# Nanobody design against a bacterial ammonia monooxygenase

A tryptophan on a beta strand is the most distinctive residue of this site, which mixes nonpolar and charged side chains. The target is a bacterial protein annotated as ammonia monooxygenase, possibly a single domain of it. Nothing was tested at the bench; all structures and binding effects are computed predictions.

Target sequence: MSASGILRRAEGGRVLFWCPGCDGAHAVNVGPGGWSFNGDFERPTFLPSVLVRYDGSDAGKDGAPPAVCHSFVTDGEIRYLNDCTHALAGQTVPLKDFDAD

Starting nanobody: EVQLVESGGGLVQPGGSLTLSCAASGFKSDRYVMAWYRQAPGKKRELVAGISSGGRTEYDDSVKGRFTISRDNAKNSVYLQMNSLRAEDTAVYYCARAYLTSLGIIADVWGQGTLVTVSS

Computed backbone of the complex, before any changes:
Amino acid sequence: MSASGILRRAEGGRVLFWCPGCDGAHAVNVGPGGWSFNGDFERPTFLPSVLVRYDGSDAGKDGAPPAVCHSFVTDGEIRYLNDCTHALAGQTVPLKDFDAD
Amino acid sequence: EVQLVESGGGLVQPGGSLTLSCAASGFKSDRYVMAWYRQAPGKKRELVAGISSGGRTEYDDSVKGRFTISRDNAKNSVYLQMNSLRAEDTAVYYCARAYLTSLGIIADVWGQGTLVTVSS
């Protein structure tokens, strides 16, 4: 029985979650040299924080990702730090299914 | 259930053309990066072309100018037009559902593959 669609697995020890702030997926490498993962596909925790930068001149425009997304994923929630350049900066929201909606 | 079904592979002479098709079901493909990969015998599977949700395309250098990826969101389908085919293009071609991430394009769903053989 597979877990919910909150996380997706990919080859090479990669785990993906949906980021509503970026309107796109983020990936972490789980295991030695990468992120720790509590193994809970329903209420994941990853450590350390997830920092994603996009330095294109179109950052935040026309479907391009925001320039900075910086978050903690803890117990099934994504907590955005204040340096995020998107509308959810400073907010905490539950992780949602990739295909919800 | 999520499925990707490739078609259009076959035997073709050098310099020839083929169009590969990928029909997606169980998800809306327009929300994802859709990509074509290929794997030649004894080689690692490699990205050939990708198309983002916004329509931006990316190609491996070895196929630029010869291959074109496109999508038809109404048919939930992705295509690879392959022109000026060469012997080194011989491989099994896979359609994939993928994501653009800070780690690059990462696929999570694969089709069964369709064989392209370029031989005189």
């Amino acid at each position: 029985m597979s877990a919910s669609g909150i996380l997706r697995r990919a080859e090479g020890g990669r785990v993906l979650f949906w980021c509503p702030g970026c309107d796109g997926a983020h990936a972490v490498n789980v295991g030695p040299g990468g992120w720790s993962f509590n193994g809970d596909f329903e209420r994941p925790t990853f450590l350390p924080s997830v920092l994603v930068r996009y330095d294109g001149s179109d950052a935040g425009k026309d479907g391009a990702p925001p320039a900075v997304c910086h978050s903690f994923v803890t117990d099934g929630e994504i907590r955005y730090l204040n340096d995020c350049t998107h509308a959810l900066a400073g907010q905490t929201v539950p992780l949602k299914d990739f295909d919800a909606d | 259930e999520v499925q990707l079904v490739e078609s259009g592979g076959g035997l073709v002479q050098p310099g020839g053309s083929l169009t590969l098709s990928c029909a997606a079901s169980g998800f809306k493909s327009d929300r994802y990066v859709m990509a074509w990969y290929r794997q030649a015998p004894g080689k690692k599977r490699e990205l050939v072309a990708g198309i983002s949700s916004g329509g931006r395309t990316e190609y491996d250098d070895s196929v630029k100018g010869r291959f074109t990826i496109s999508r038809d969101n109404a048919k939930n389908s992705v295509y690879l037009q392959m022109n000026s085919l060469r012997a080194e293009d011989t491989a099994v071609y896979y359609c994939a559902r993928a994501y653009l991430t800070s780690l690059g394009i990462i696929a999570d769903v694969w089709g069964q593959g369709t064989l392209v053989t370029v031989s005189s």

The starting nanobody, the first lead, laid its third binding loop (CDR3) across the target's strands. CDR1 added hydrogen bonds, and framework Arg45 formed a salt bridge with target Glu11. Each variant was built from the current lead and compared with it.

## Arginine 97 to serine

Serine replaced CDR3 Arg97, which sat near the like-charged target Arg8. The mutation was predicted to impair binding. No reliable pose emerged, so relieving that apparent repulsion may have cost something more useful, such as support for the loop.

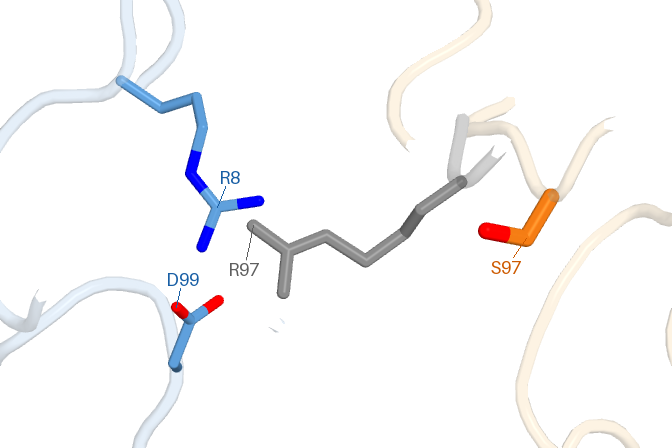
Arginine 97 to serine near target Arg8 and Asp99, with the old side chain gray, the new one orange and target residues blue. The close-ups each come from a single predicted structure, whose polar contacts are dashed; the text counts only contacts that most of the models share.

## Leucine 103 to histidine

CDR3 Leu103, resting against target Ala27, became histidine. This was predicted to be damaging, and the binder's placement became uncertain. A polar ring probably suited the alanine's methyl group less well than leucine had.

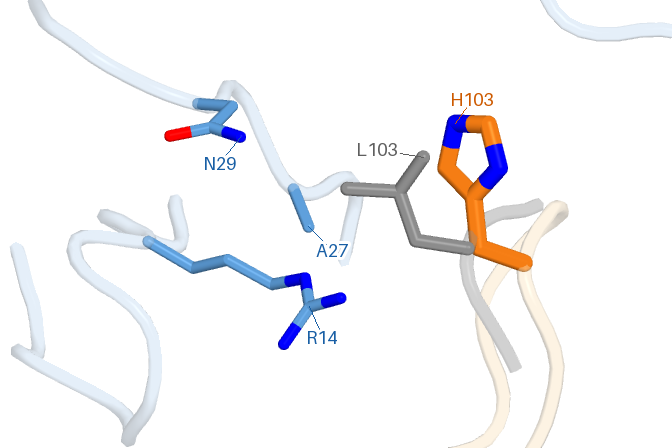
Leucine 103 to histidine near target Arg14, Ala27 and Asn29.

## Threonine 101 to tyrosine

CDR3 Thr101 also touched target Ala27. Tyrosine in its place was predicted to impair binding. The pose was unresolved, perhaps because the large ring could not fit so close to the strand.

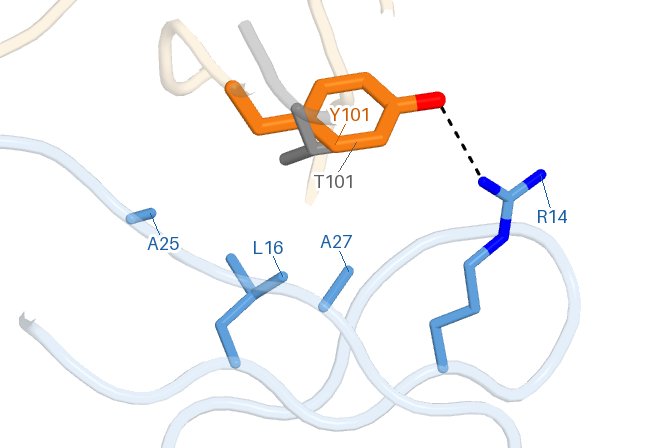
Threonine 101 to tyrosine near target Leu16, Ala25 and Ala27.

## Serine 29 to arginine, arginine 56 to isoleucine, tyrosine 99 to phenylalanine

Three loops changed together. CDR1 Ser29 and CDR2 Arg56 had no stable partners, while CDR3 Tyr99 hydrogen-bonded to target Arg8 and lay against Leu16, Ala25 and Phe98. The combination was predicted to improve binding and became the current lead.

In a shifted pose, Arg29 lay against target Trp18 and Phe98 and hydrogen-bonded to the backbone of Asp97 and Phe98. Phe99 met target Trp18, Ala25 and Phe98, while Ile56 made no lasting contact. Binder Tyr32 lost its hydrogen bonds, but Arg97 and Asp108 gained salt bridges to target Asp99 and Arg8, respectively. Covering the tryptophan plausibly helped, although this variant could not apportion credit.

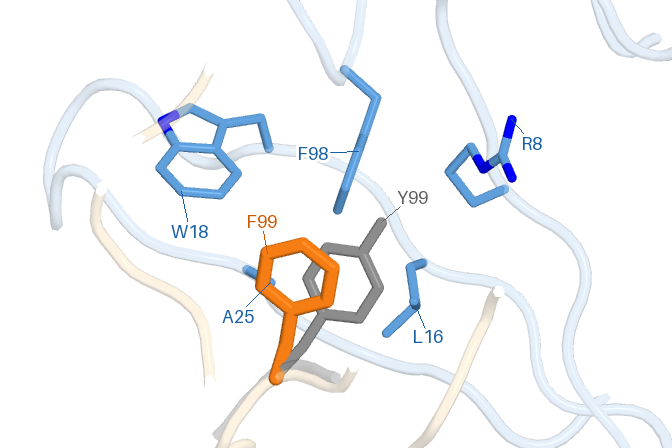
Tyrosine 99 to phenylalanine among target Arg8, Leu16, Trp18, Ala25 and Phe98.

## Arginine 29 to glutamate

Glutamate reversed the charge of Arg29, which had engaged target Trp18, Asp97 and Phe98. The effect was predicted to be severely damaging, with no dependable pose. A carboxylate cannot donate hydrogen bonds to backbone carbonyls, and the target's acidic tail probably repelled it.

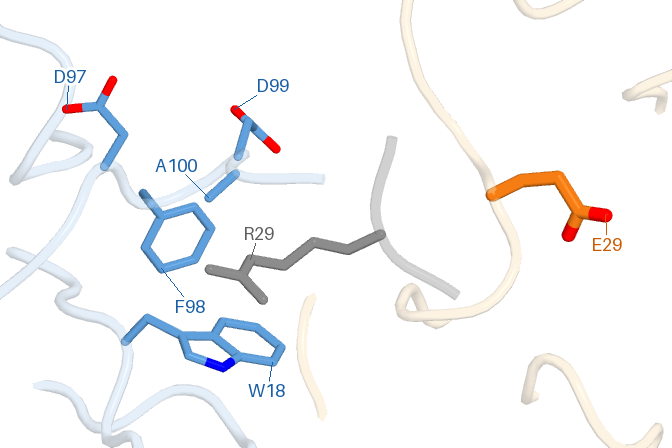
Arginine 29 to glutamate, overlaid on the earlier pose, near target Trp18, Asp97 and Phe98.

## Phenylalanine 99 to glutamate

Binder Phe99, nestled among target Trp18, Ala25 and Phe98, became glutamate. This was predicted to impair binding greatly. The complex could not be modelled reliably; burying a charge in that nonpolar patch was probably too costly.

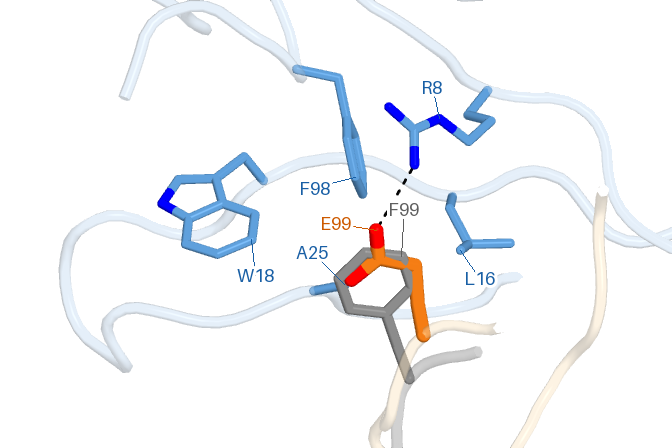
Phenylalanine 99 to glutamate near target Trp18, Ala25 and Phe98.

## Isoleucine 106 to glycine

Glycine removed the side chain of CDR3 Ile106, which had leaned on target Arg14 and Leu16. The loss was predicted to be highly damaging and left no settled pose. It likely both removed nonpolar packing and loosened the loop.

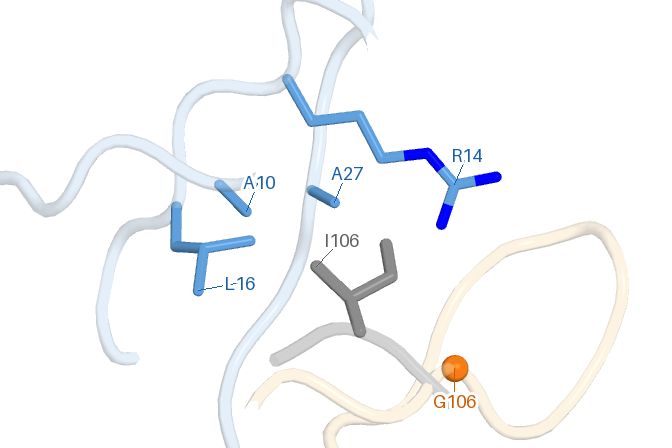
Isoleucine 106 to glycine near target Ala10, Arg14 and Leu16.

## Arginine 29 to serine, phenylalanine 99 to tyrosine, leucine 103 to aspartate

This variant reverted the two residues covering target Trp18 and Phe98 and put aspartate where Leu103 touched target Ala27 and Val28. It was predicted to impair binding.

The pose shifted, Ser29 lay idle, and Tyr99 and Tyr32 resumed their starting contacts. Asp103 formed a salt bridge with target Arg14, but binder Arg45 and Arg97 lost theirs. The new interactions apparently did not repay the combined losses.

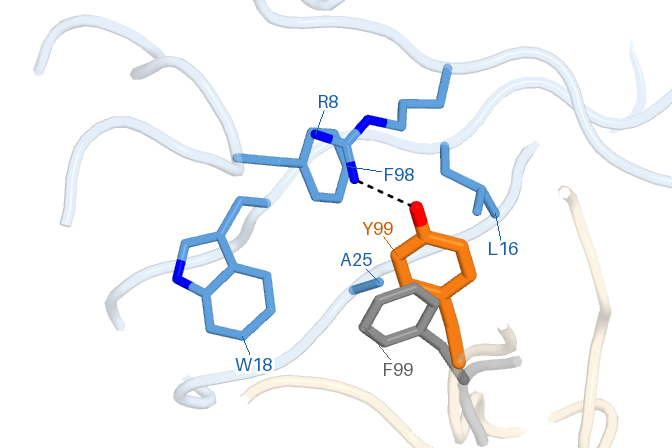
Phenylalanine 99 to tyrosine near target Arg8, Trp18 and Phe98.

## Leucine 100 to histidine

CDR3 Leu100 only grazed target Ala25. Histidine there was predicted to be advantageous and was carried into the current lead. Its ring rested on target Ala59, possibly suiting that loop's polar surroundings better than leucine had.

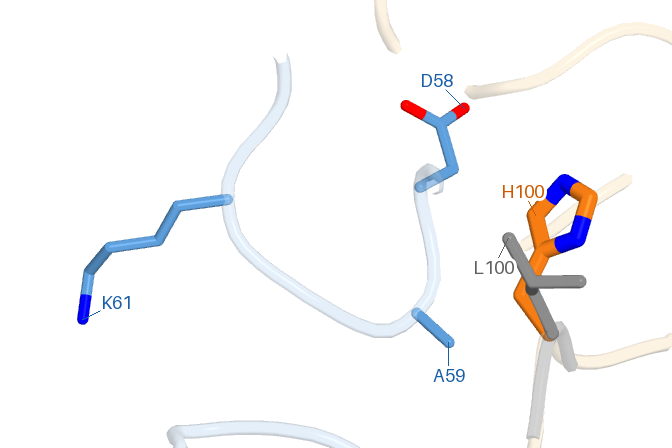
Leucine 100 to histidine near target Asp58, Ala59 and Lys61.

## Arginine 29 to serine

Arg29 now touched target Trp18 and bonded to the backbone of Asp97, Phe98 and Ala100. Reverting it alone to serine was predicted to impair binding severely, and no trustworthy pose remained. This isolated the arginine's importance: serine was presumably too short to span the tryptophan and the tail.

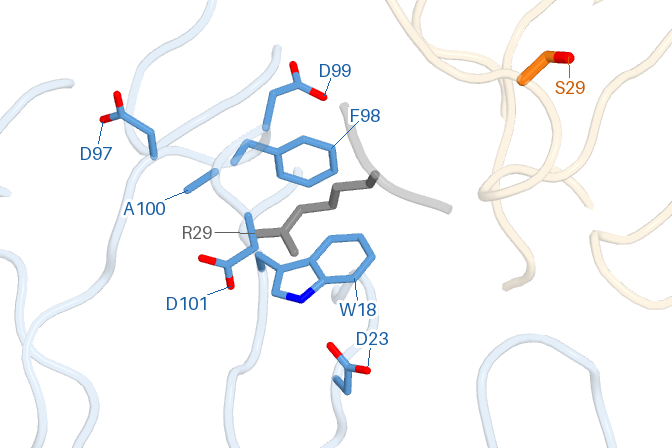
Arginine 29 to serine, overlaid on the earlier pose, near target Trp18, Asp97, Phe98 and Ala100.

## Lysine 28 to threonine, histidine 100 to leucine, leucine 103 to aspartate

Before these mutations, CDR1 Lys28 touched target Asp99, His100 met target Ala59, and Leu103 covered target Ala27, Val28 and Asn29. Together they were predicted to be very damaging. The pose was uncertain; aspartate in a nonpolar contact was one plausible cause, but no single mutation could be blamed.

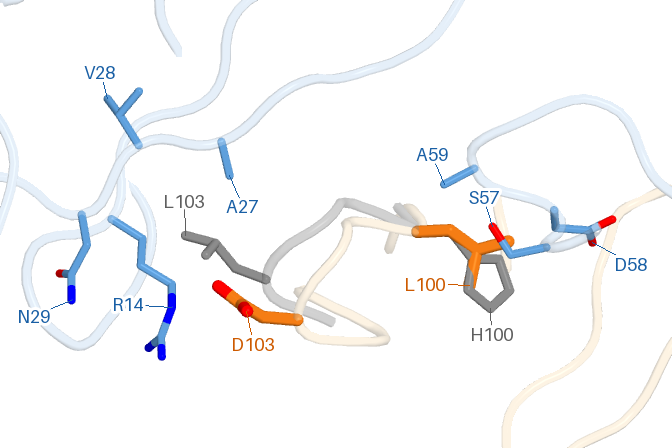
Histidine 100 to leucine and leucine 103 to aspartate, overlaid on the earlier pose, near target Arg14, Ala27 and Ala59.

## Arginine 31 to isoleucine

CDR1 Arg31 held target Asp23 through a salt bridge and a backbone hydrogen bond. Isoleucine was predicted to be tolerated, leaving the current lead unchanged. It only brushed target Trp18 and Asp23, suggesting that the polar contacts had added little, as is common where water competes.

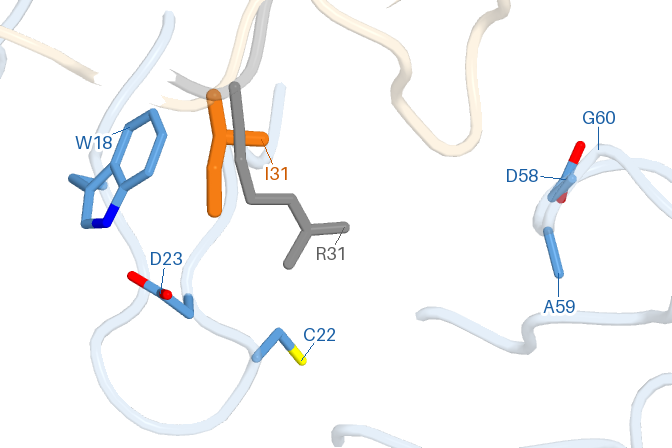
Arginine 31 to isoleucine near target Trp18, Cys22 and Asp23.

## Serine 102 to glycine

CDR3 Ser102, which lay against target Val52, became glycine. The mutation was predicted to be neutral and was not kept. The contact faded, so this small side chain seemed to contribute little.

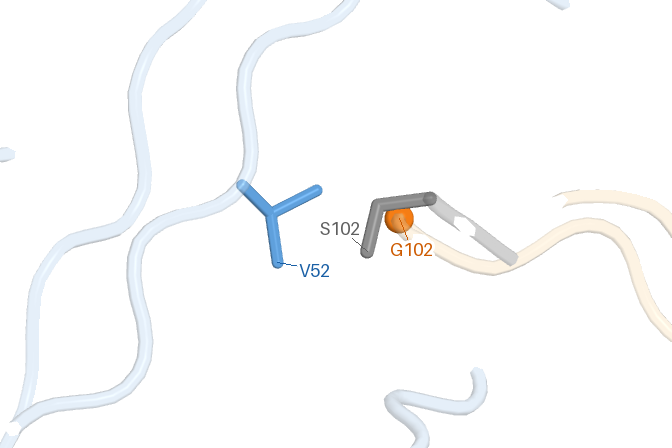
Serine 102 to glycine beside target Val52.

## Arginine 29 to methionine, phenylalanine 99 to tyrosine, aspartate 108 to tyrosine

Both partners of target Trp18, Arg29 and Phe99, changed along with CDR3 Asp108, which paired with target Arg8. The variant was predicted to impair binding greatly and had no convincing pose. Methionine lacks arginine's hydrogen-bond donors and tyrosine lacks aspartate's charge, so several losses may have compounded.

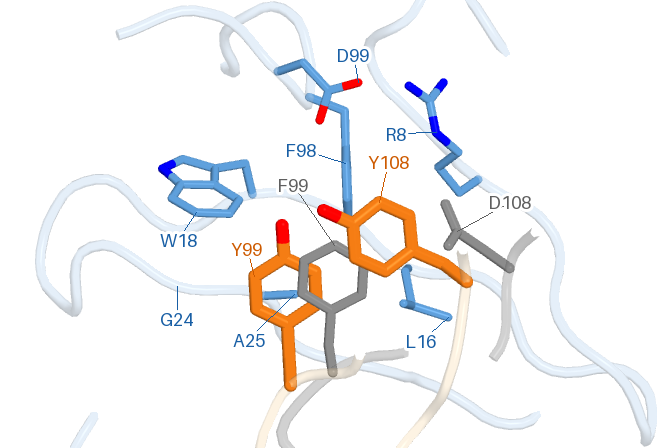
Phenylalanine 99 to tyrosine and aspartate 108 to tyrosine near target Arg8, Trp18 and Phe98.

## Isoleucine 106 to glutamine

Glutamine replaced Ile106 against target Arg14 and Leu16. This was predicted to be severely damaging. Gln106 hydrogen-bonded to target Arg14 but left Leu16, and in the shifted pose binder Arg29 lost target Trp18, Asp97 and Phe98. As with glycine, the likely problem was missing nonpolar packing, which seemed to keep CDR1 aligned too.

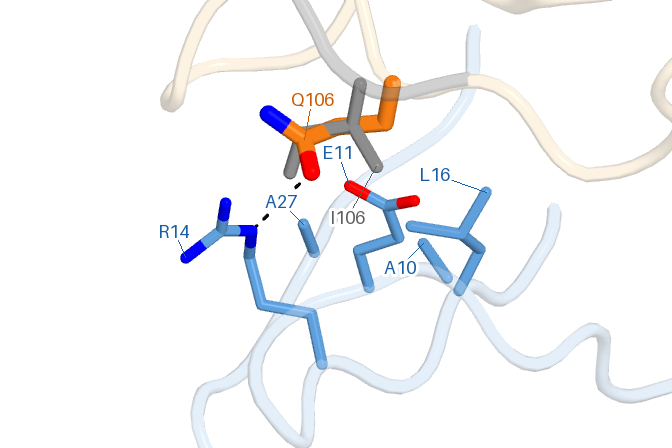
Isoleucine 106 to glutamine near target Glu11, Arg14 and Leu16.

## Phenylalanine 99 to threonine

Threonine took the place of Phe99 among target Trp18, Ala25 and Phe98. Predicted binding was greatly impaired, with no clear placement. Since an uncharged residue also fared badly, the patch probably needed a large nonpolar surface.

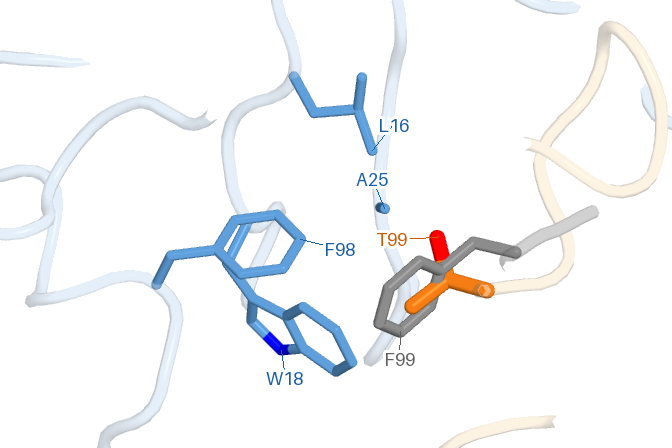
Phenylalanine 99 to threonine near target Leu16, Trp18, Ala25 and Phe98.

## Arginine 29 to lysine, arginine 97 to lysine, isoleucine 106 to valine

Arg29 had linked target Trp18 to the tail, Arg97 had paired with target Asp99, and Ile106 had touched target Arg14 and Leu16. Their chemically similar replacements were together predicted to be highly damaging.

Val106 kept both partners. Lys29 retained target Trp18 but bonded only to the backbone of Ala100, Lys97 lost the salt bridge, and binder Lys28 left target Asp99. Charge alone seemed insufficient without arginine's reach and multiple donors, though the mutations were not separated.

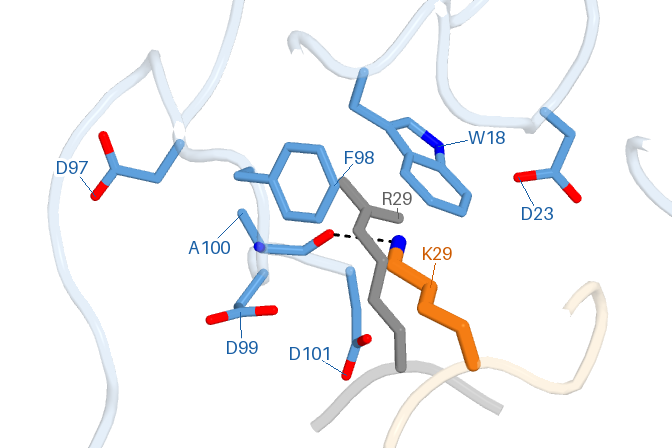
Arginine 29 to lysine near target Trp18, Asp97, Phe98 and Ala100.

## Arginine 31 to histidine

Arg31, the partner of target Asp23, became histidine. This was predicted to be tolerated, and the current lead stood. His31 touched target Asp23 and kept the backbone hydrogen bond, again suggesting that the salt bridge was dispensable.

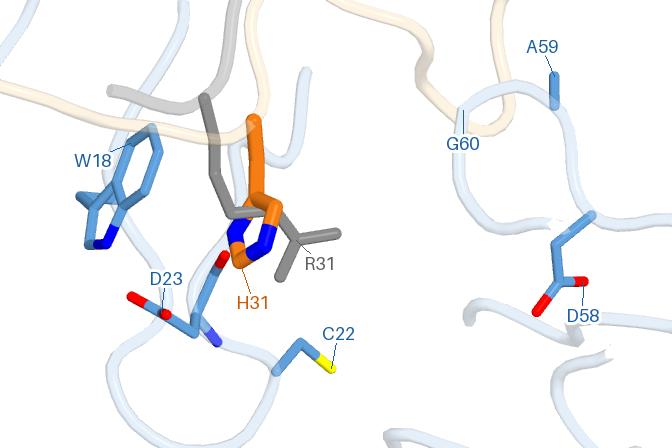
Arginine 31 to histidine near target Trp18, Cys22 and Asp23.

## Methionine 34 to valine

CDR1 Met34 had no lasting contact with the target. Valine there was predicted to improve binding and was kept. Val34 made none either, although binder Arg29 gained packing against target Ala100. The contacts did not readily explain the gain; subtle repositioning of CDR1 was one possibility.

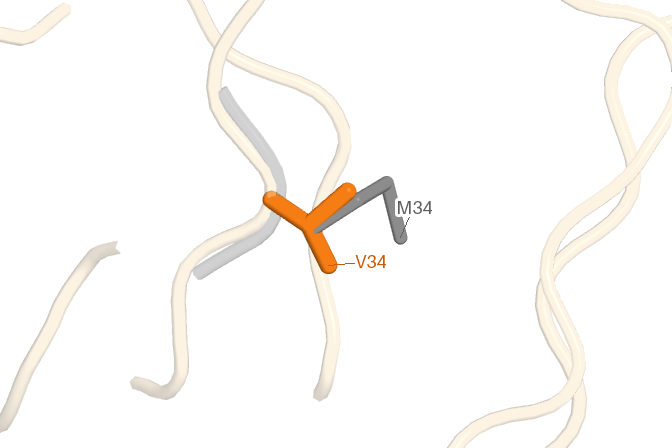
Methionine 34 to valine, with no target residue close enough to draw.

## What this target wants from a binder

The best design combined serine 29 to arginine, methionine 34 to valine, arginine 56 to isoleucine, tyrosine 99 to phenylalanine and leucine 100 to histidine. It was predicted to bind far better than the start, with a confidently modelled interface.

Final nanobody: EVQLVESGGGLVQPGGSLTLSCAASGFKRDRYVVAWYRQAPGKKRELVAGISSGGITEYDDSVKGRFTISRDNAKNSVYLQMNSLRAEDTAVYYCARAFHTSLGIIADVWGQGTLVTVSS

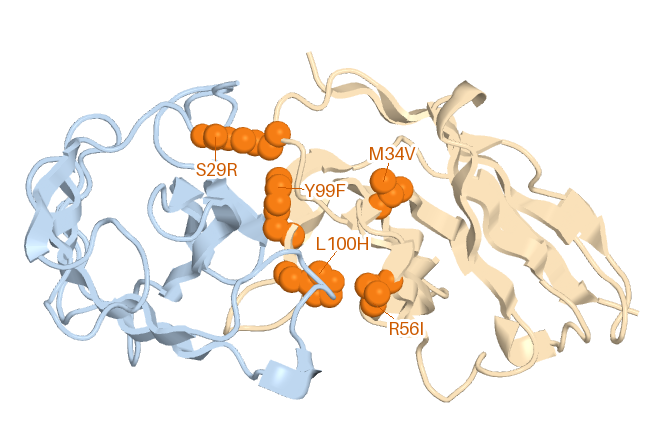
The final complex, with the target pale blue, the binder pale orange and side chains that differ from the start as orange spheres.

The predictions favor two binder residues around target Trp18: arginine at 29, whose flat, donor-rich tip also reaches the tail's backbone, and phenylalanine at 99, although its advantage over tyrosine was never isolated. Along the strands they favor nonpolar Leu103 and Ile106 and compact Thr101. Arg97 and Asp108 complement target Asp99 and Arg8, though Asp108 was never changed alone. His100 and Val34 are also favored, for less certain reasons, while positions 31 and 102 appear to allow some freedom.

The predictions disfavor shortening or reversing the charge of Arg29, small or charged residues at 99, glycine or polar residues at 106, polar residues at 103 and a bulky ring at 101. New polar bonds to target Arg14 did not compensate when packing and other contacts were lost.